# Designing a minibinder against a Nitrospirota SAF domain-containing protein

Our target was a SAF domain-containing protein from Nitrospirota: MSRSCWLPFVLLTIMSWVPPVWGDDDQVFFAVVSAVPKDKMGIPAKVLAEGAVSDLKLIPGDTVAGNPVWRTLEVCHALRIEGAKTAEGVKVLSARVLDASMLPMALQGYAGDCLIKKALEIAPLAD

We began with this 82-residue minibinder: QEEEEEEVDEEEIQRLYRELIKLIEKLIRLKKAKKAGDGDSDKKYKKALKRFKKVAKKFKKASGDEAFYRAFIRLYKAFANQ

The two are predicted to dock like this:
Amino acid sequence: MSRSCWLPFVLLTIMSWVPPVWGDDDQVFFAVVSAVPKDKMGIPAKVLAEGAVSDLKLIPGDTVAGNPVWRTLEVCHALRIEGAKTAEGVKVLSARVLDASMLPMALQGYAGDCLIKKALEIAPLAD
Amino acid sequence: QEEEEEEVDEEEIQRLYRELIKLIEKLIRLKKAKKAGDGDSDKKYKKALKRFKKVAKKFKKASGDEAFYRAFIRLYKAFANQ
Repeated sequence: MSRSCWLPFVLLTIMSWVPPVWGDDDQVFFAVVSAVPKDKMGIPAKVLAEGAVSDLKLIPGDTVAGNPVWRTLEVCHALRIEGAKTAEGVKVLSARVLDASMLPMALQGYAGDCLIKKALEIAPLAD
Repeated sequence: QEEEEEEVDEEEIQRLYRELIKLIEKLIRLKKAKKAGDGDSDKKYKKALKRFKKVAKKFKKASGDEAFYRAFIRLYKAFANQ
């Protein structure tokens, strides 16, 4: 009676509770902010991922949305991001603003073009 | 037999480009600081602007890139006019 399949059943149940690993919250991404929408729930950016630059959305994780860095994001900000790539973009777990010159070479051209355009909008031409 | 053509120094071109980007970021910051305050920001702004023009000329000489040079000089003029 007491030699029933209780223990093997419990072990199998425990093993089936291990969720599949998906996403990598330790990955580092570099990005240049392309635009800052009012809701800031999906920030368009040029993102270096998998050896290539592509247009992806930066999606704030729960701890990031209220963070001062996120609240004060500006167009052309260079970012170092810790997060995970998803189907729609990059889920951001932390972000830090960099000087644009600290970006990987693949992004520096995009950062320069962005900053030139931004600077011309901020610095009005003479009449 | 002597080559009259200068070799393109890609490392130098990249160094000058990075310096121009840093100067653009600095000029944006200093323009904001001038608007909010005074003093050291005005002196630093003029110094950065002079450096920016100098580095832009070096970049043109090293790269031969007229399009970027015209963009940098347009930017110089915009910052100089306040």

The site was a mostly helical stretch of the target from L98 to A126, together with E74 on a loop. It mixed hydrophobic side chains, such as L115, I116, L120 and I122, with small alanines and glycines and a few charges. Every structure and binding effect here was computed, and none was measured.

A script chose the substitutions, making each mutant from the best design so far, which I'll call the working design.

## Binder helices 1 and 3

The first mutant was Y17H+A78S, with one substitution in each helix. The starting design had no reliable pose on the target, so neither old residue had known partners. So here's the deal with this mutant: it was predicted to bind worse. Its placement was uncertain too, leaving no contacts to explain why.

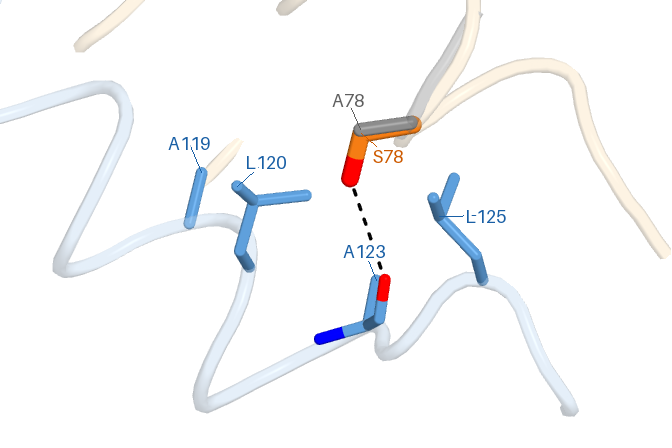
A78S near target A119, L120, A123 and L125, with the old binder laid onto the new pose; in close-ups the old side chain is gray, the new one orange and target residues blue. Dashes in these pictures mark polar contacts in a single prediction; a bond that most other predictions lack is treated as absent in the text.

Next came I28V+A78E, again in helices 1 and 3, and again with no old contacts to consult. Applied to the starting design, the pair disfavored predicted binding. No trustworthy pose emerged, and neither substitution could be singled out.

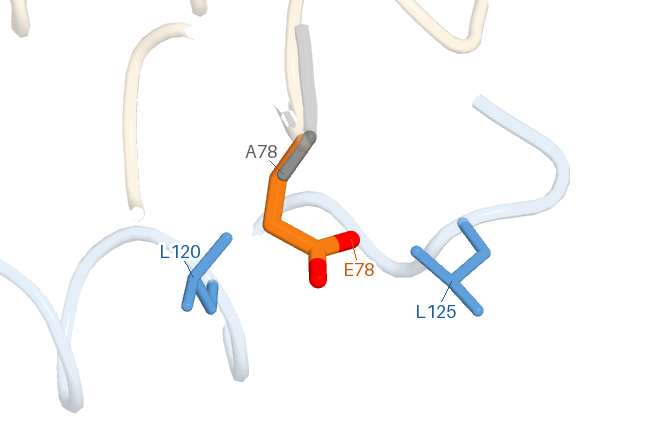
A78E near target L120 and L125, with the old binder laid onto the new pose.

F72L+R74K changed two helix 3 residues whose partners were likewise unknown. In this mutant, the modelled bond with the target was stronger, and it became the working design. The binder now had a discernible pose, with L72 grazing target I116 and K74 resting on target L120 and L125. Lysine's hydrocarbon stem may have suited those leucines, but the credit belonged to the pair.

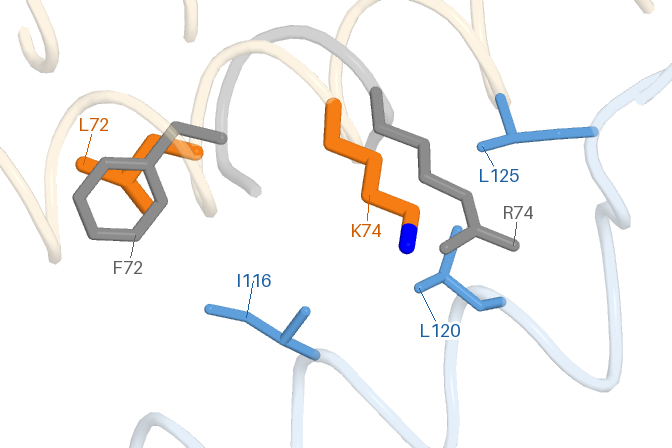
F72L+R74K with target I116, L120 and L125.

## Around target I122

K31F replaced a helix 1 lysine that lay against target I122. Grafting it onto the working design greatly improved the predicted grip, so it was carried forward. F31 covered both I122 and A123, while binder Y17, R18 and I24 picked up target G109, Q108 and I116, respectively. My inference is that replacing a charge with a hydrophobic side chain on this nonpolar patch helped seat the whole helix.

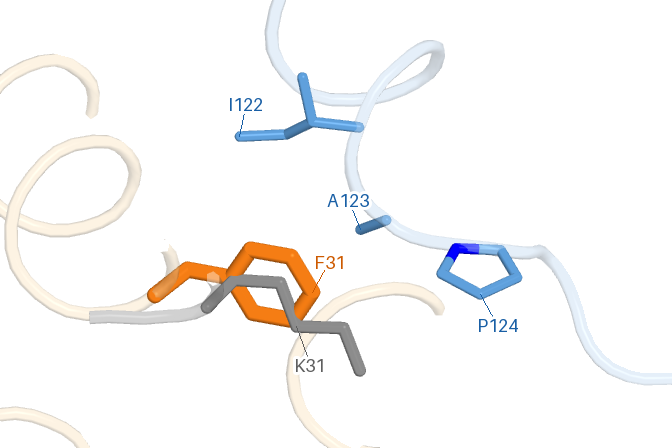
K31F with target I122, A123 and P124.

One position along, K32Y removed a lysine that sat near the like charge of target K118. This mutant was predicted to bind worse. Y32 leaned on target I122 and the charge pairing was gone, so the contacts did not explain the loss.

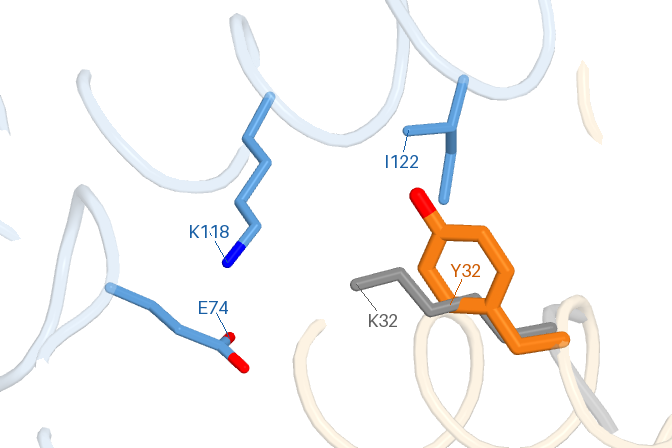
K32Y with target E74, K118 and I122.

F31M swapped the ring lying on target I122 and A123 for a flexible chain. Applied to the working design, it was roughly neutral for computed binding, and F31 stayed. Methionine covered the same residues. Binder K35 gained a hydrogen bond to the I122 backbone, and A78 took over from F79 against target A123. Apparently, position 31 needed hydrophobic bulk, aromatic or not.

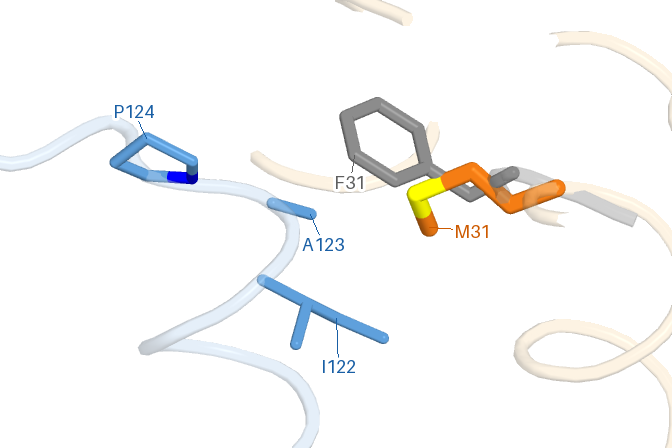
F31M with target I122, A123 and P124.

## The face of helix 1

E25G removed a side chain that touched target L115 but also sat near negatively charged D99. The mutant's predicted bond was about as strong as the working design's, and we kept E25. Glycine held no lasting contact, while binder I21 reached target S101. Relief from repulsion may have offset the lost packing.

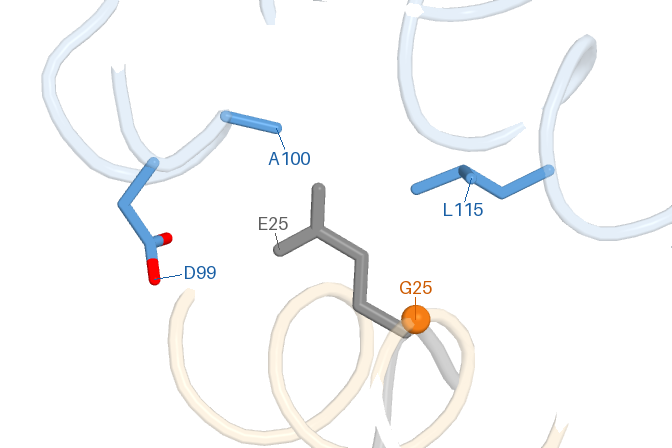
E25G with target D99, A100 and L115.

Its neighbor I24 nestled against target L115 and I116, and the next mutant was I24R. Grafting it on severely loosened the modelled grip. The binder could no longer be placed with confidence. Arginine probably brought a long, charged side chain into a hydrophobic spot with nothing to compensate for burying it.

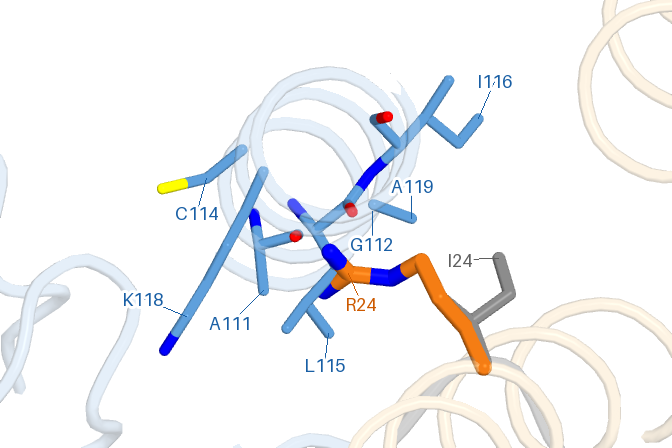
I24R, laid onto the earlier design's pose, with target A111, G112, C114, L115, I116, K118 and A119.

I21L changed the shape of a side chain touching target A100 and Q108. Here's the deal with this one: it was predicted to bind better, and it became the working design. Leucine kept the same partners, so the contacts alone gave no reason. It branches farther from the backbone and favors helices more than isoleucine does, and either property could have helped.

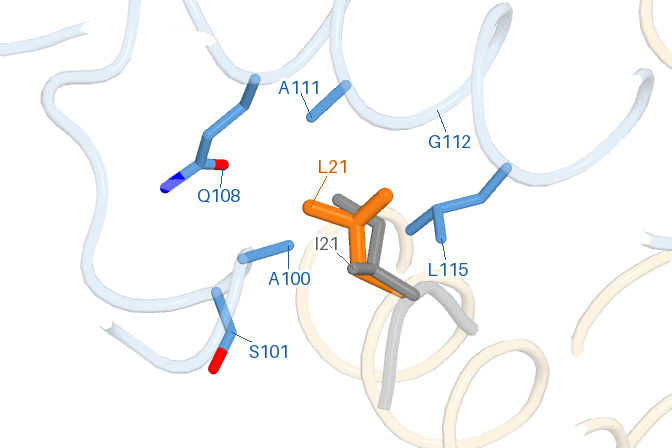
I21L with target A100, S101, Q108, A111, G112 and L115.

Q14I replaced a polar residue resting on target M105. The substitution came out about neutral for predicted binding and was left behind. Isoleucine also rested on M105, suggesting that extra hydrophobicity bought little at this end of the interface.

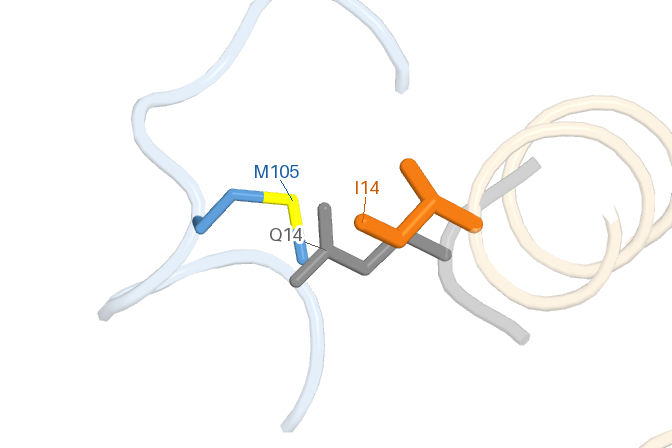
Q14I with target M105.

## Along the target helix, from Q108 to A123

In binder helix 3, F79N replaced a ring lying across target A119 and A123. The computed bond was about as strong as before, and the working design stood. Asparagine made no persistent contact, so the ring's packing seemed dispensable.

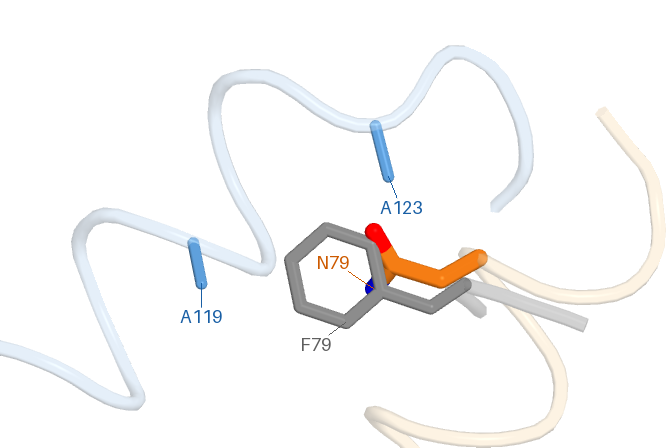
F79N with target A119 and A123.

Back in helix 1, Y17W enlarged a residue that covered target Q108 and G109 and hydrogen-bonded to the Q108 backbone. Grafting it onto the working design loosened the predicted grip. Tryptophan extended the packing to target G112 but lost the hydrogen bond. Tyrosine's hydroxyl, or its smaller ring, was probably worth more than the added surface.

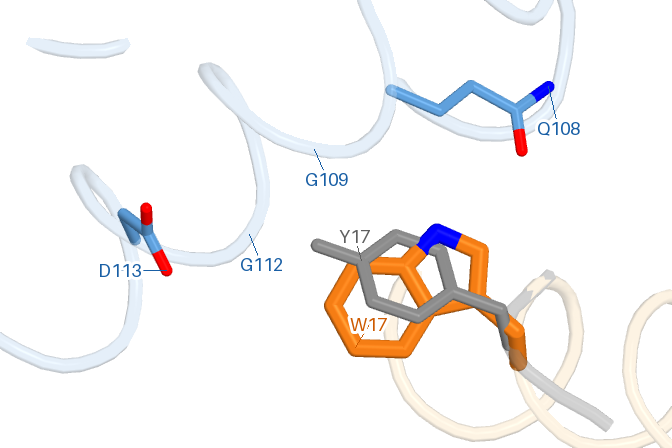
Y17W with target Q108, G109, G112 and D113.

K26L+L75V changed a helix 1 lysine with no regular target partner and a helix 3 leucine touching target I116, A119 and L120. This mutant was predicted to bind better, and both substitutions were carried forward. L26 still had no partner, and V75 kept the leucine's. Binder A71 gained contact with target I116, while K74 let go of L120. The smaller valine may have let helix 3 settle differently, though neither substitution was tested alone.

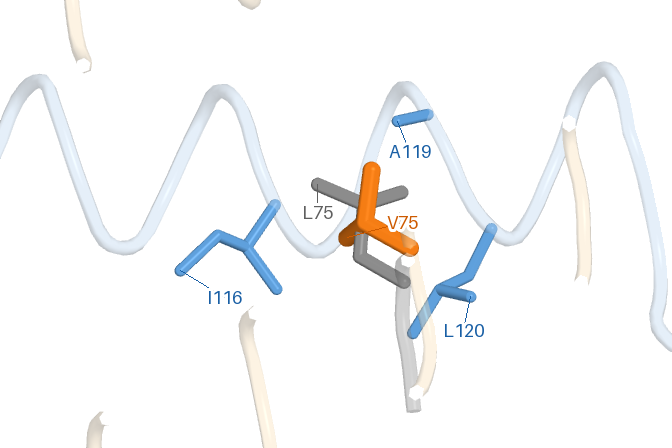
L75V with target I116, A119 and L120.

## The target loop from A123 to A126

N81D put a negative charge where helix 3 only brushed target A126. Applied to the working design, it was essentially neutral for modelled binding, and we did not keep it. Aspartate brushed A126 just as lightly, and binder F79 gained contact with target I122. The position was probably too peripheral to matter much.

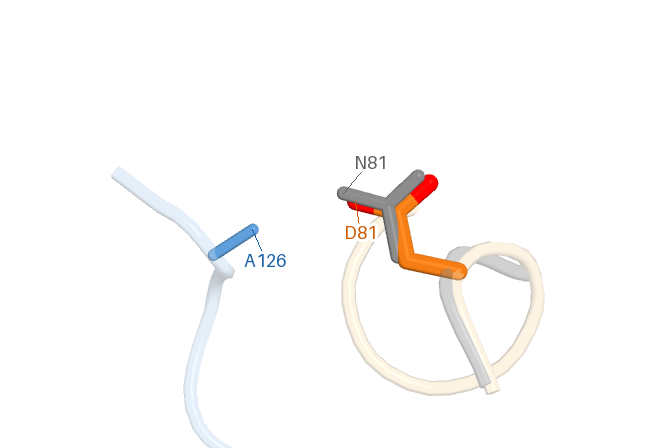
N81D with target A126.

A78S then returned on its own, at an alanine now tucked against target A123 and L125. The predicted bond was about as strong as in the working design, so alanine stayed. Serine kept touching A123 and hydrogen-bonded to its backbone but lost L125, plausibly an even trade. Because the rest of the binder had changed, this could not settle what went wrong in Y17H+A78S.

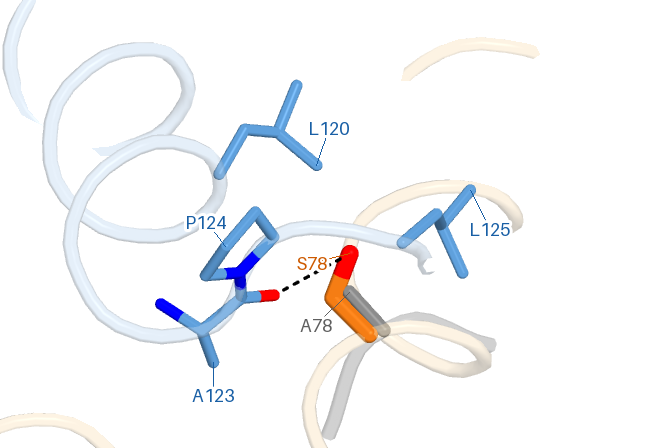
A78S with target L120, A123, P124 and L125.

## Around target E74 and K118

K32E reversed the charge of a lysine that by now formed a salt bridge with target E74 while still sitting near K118. Grafting it on left the expected grip about unchanged, and it was set aside. E32 lost the bridge and faced E74 as a like charge. With target charges of both signs nearby, perhaps neither sign had a clear advantage.

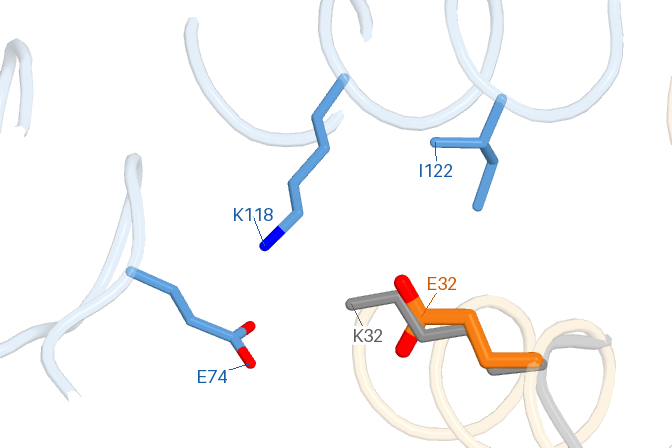
K32E with target E74, K118 and I122.

I28W enlarged a helix 1 residue fitted against target K118, A119 and I122. This mutant was predicted to bind worse. Tryptophan kept those partners, and binder F79 reached I122. However, binder F31 lost target A123, A71 lost I116, and K32 moved away from K118. The bulky ring likely wedged neighboring parts of the interface apart.

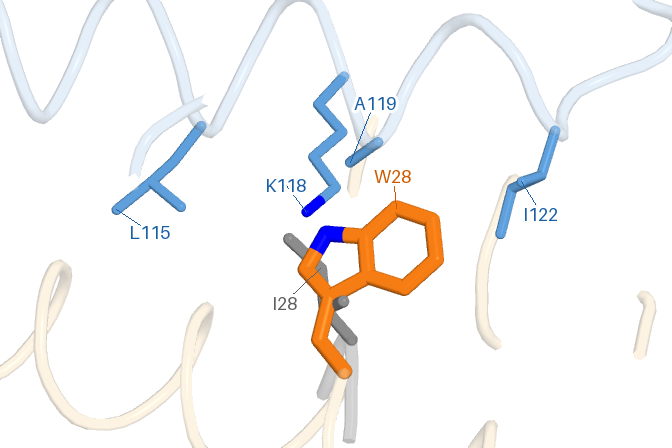
I28W with target L115, K118, A119 and I122.

K32A trimmed away the lysine, with its salt bridge to target E74 and its proximity to K118. Applied to the working design, it was about neutral for predicted binding, so K32 remained. Alanine had no stable target contact, and binder F79 again reached I122. Lysine's attraction and repulsion may have roughly cancelled. Since glutamate and alanine were both tolerated, the earlier tyrosine's trouble probably lay in its bulk rather than the missing charge.

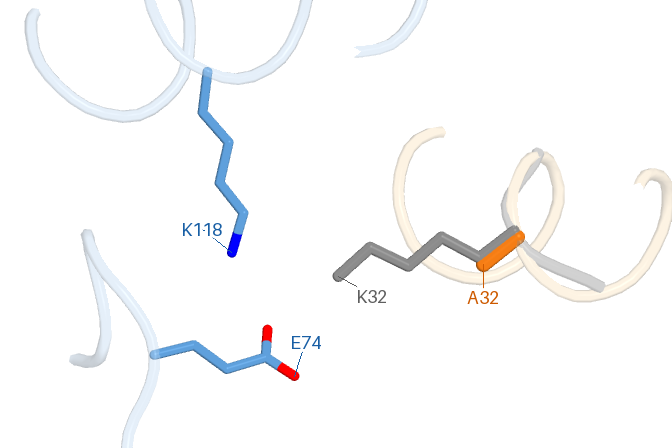
K32A with target E74 and K118.

## What this target wants from a binder

The best design overall carried I21L+K26L+K31F+F72L+R74K+L75V: QEEEEEEVDEEEIQRLYRELLKLIELLIRLFKAKKAGDGDSDKKYKKALKRFKKVAKKFKKASGDEAFYRALIKVYKAFANQ

It was predicted to bind far better than the start, with a confidently modelled interface formed mainly by helices 1 and 3.

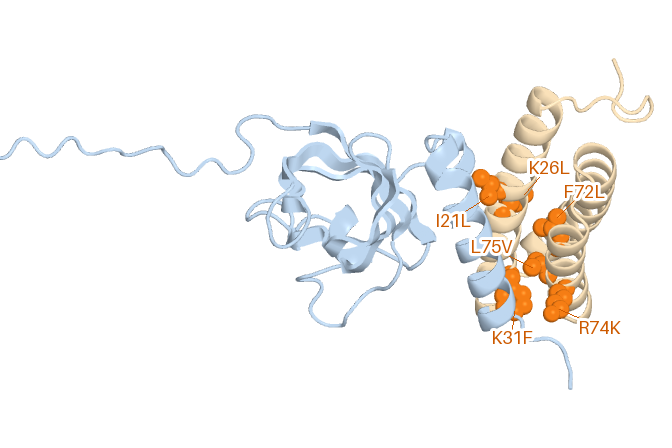
The final complex, with the target pale blue, the binder pale orange and the side chains that differ from the start shown as orange spheres.

The predictions favored a well-fitted hydrophobic face along binder helix 1. That meant leucine at 21 against target A100 and Q108, isoleucine at 24 against L115, and isoleucine at 28 against K118, A119 and I122. At 31, they favored phenylalanine or methionine over lysine for covering target I122 and A123. At 17, they preferred tyrosine, with its hydrogen bond to the target's Q108 backbone, to tryptophan.

In helix 3, binder F68, A71, L72 and V75 gathered around target I116, with V75 also reaching A119 and L120. The models favored the smaller hydrophobic residues at 72 and 75, though each arrived alongside another substitution. Binder positions 14, 25, 78, 79 and 81 tolerated the single substitutions tried, and the salt bridge from 32 appeared optional.

Above all, the predictions argued against arginine at binder position 24, and also against tryptophan at 17 or 28 and tyrosine at 32. They favored hydrophobic side chains sized to the available space over simply adding bulk.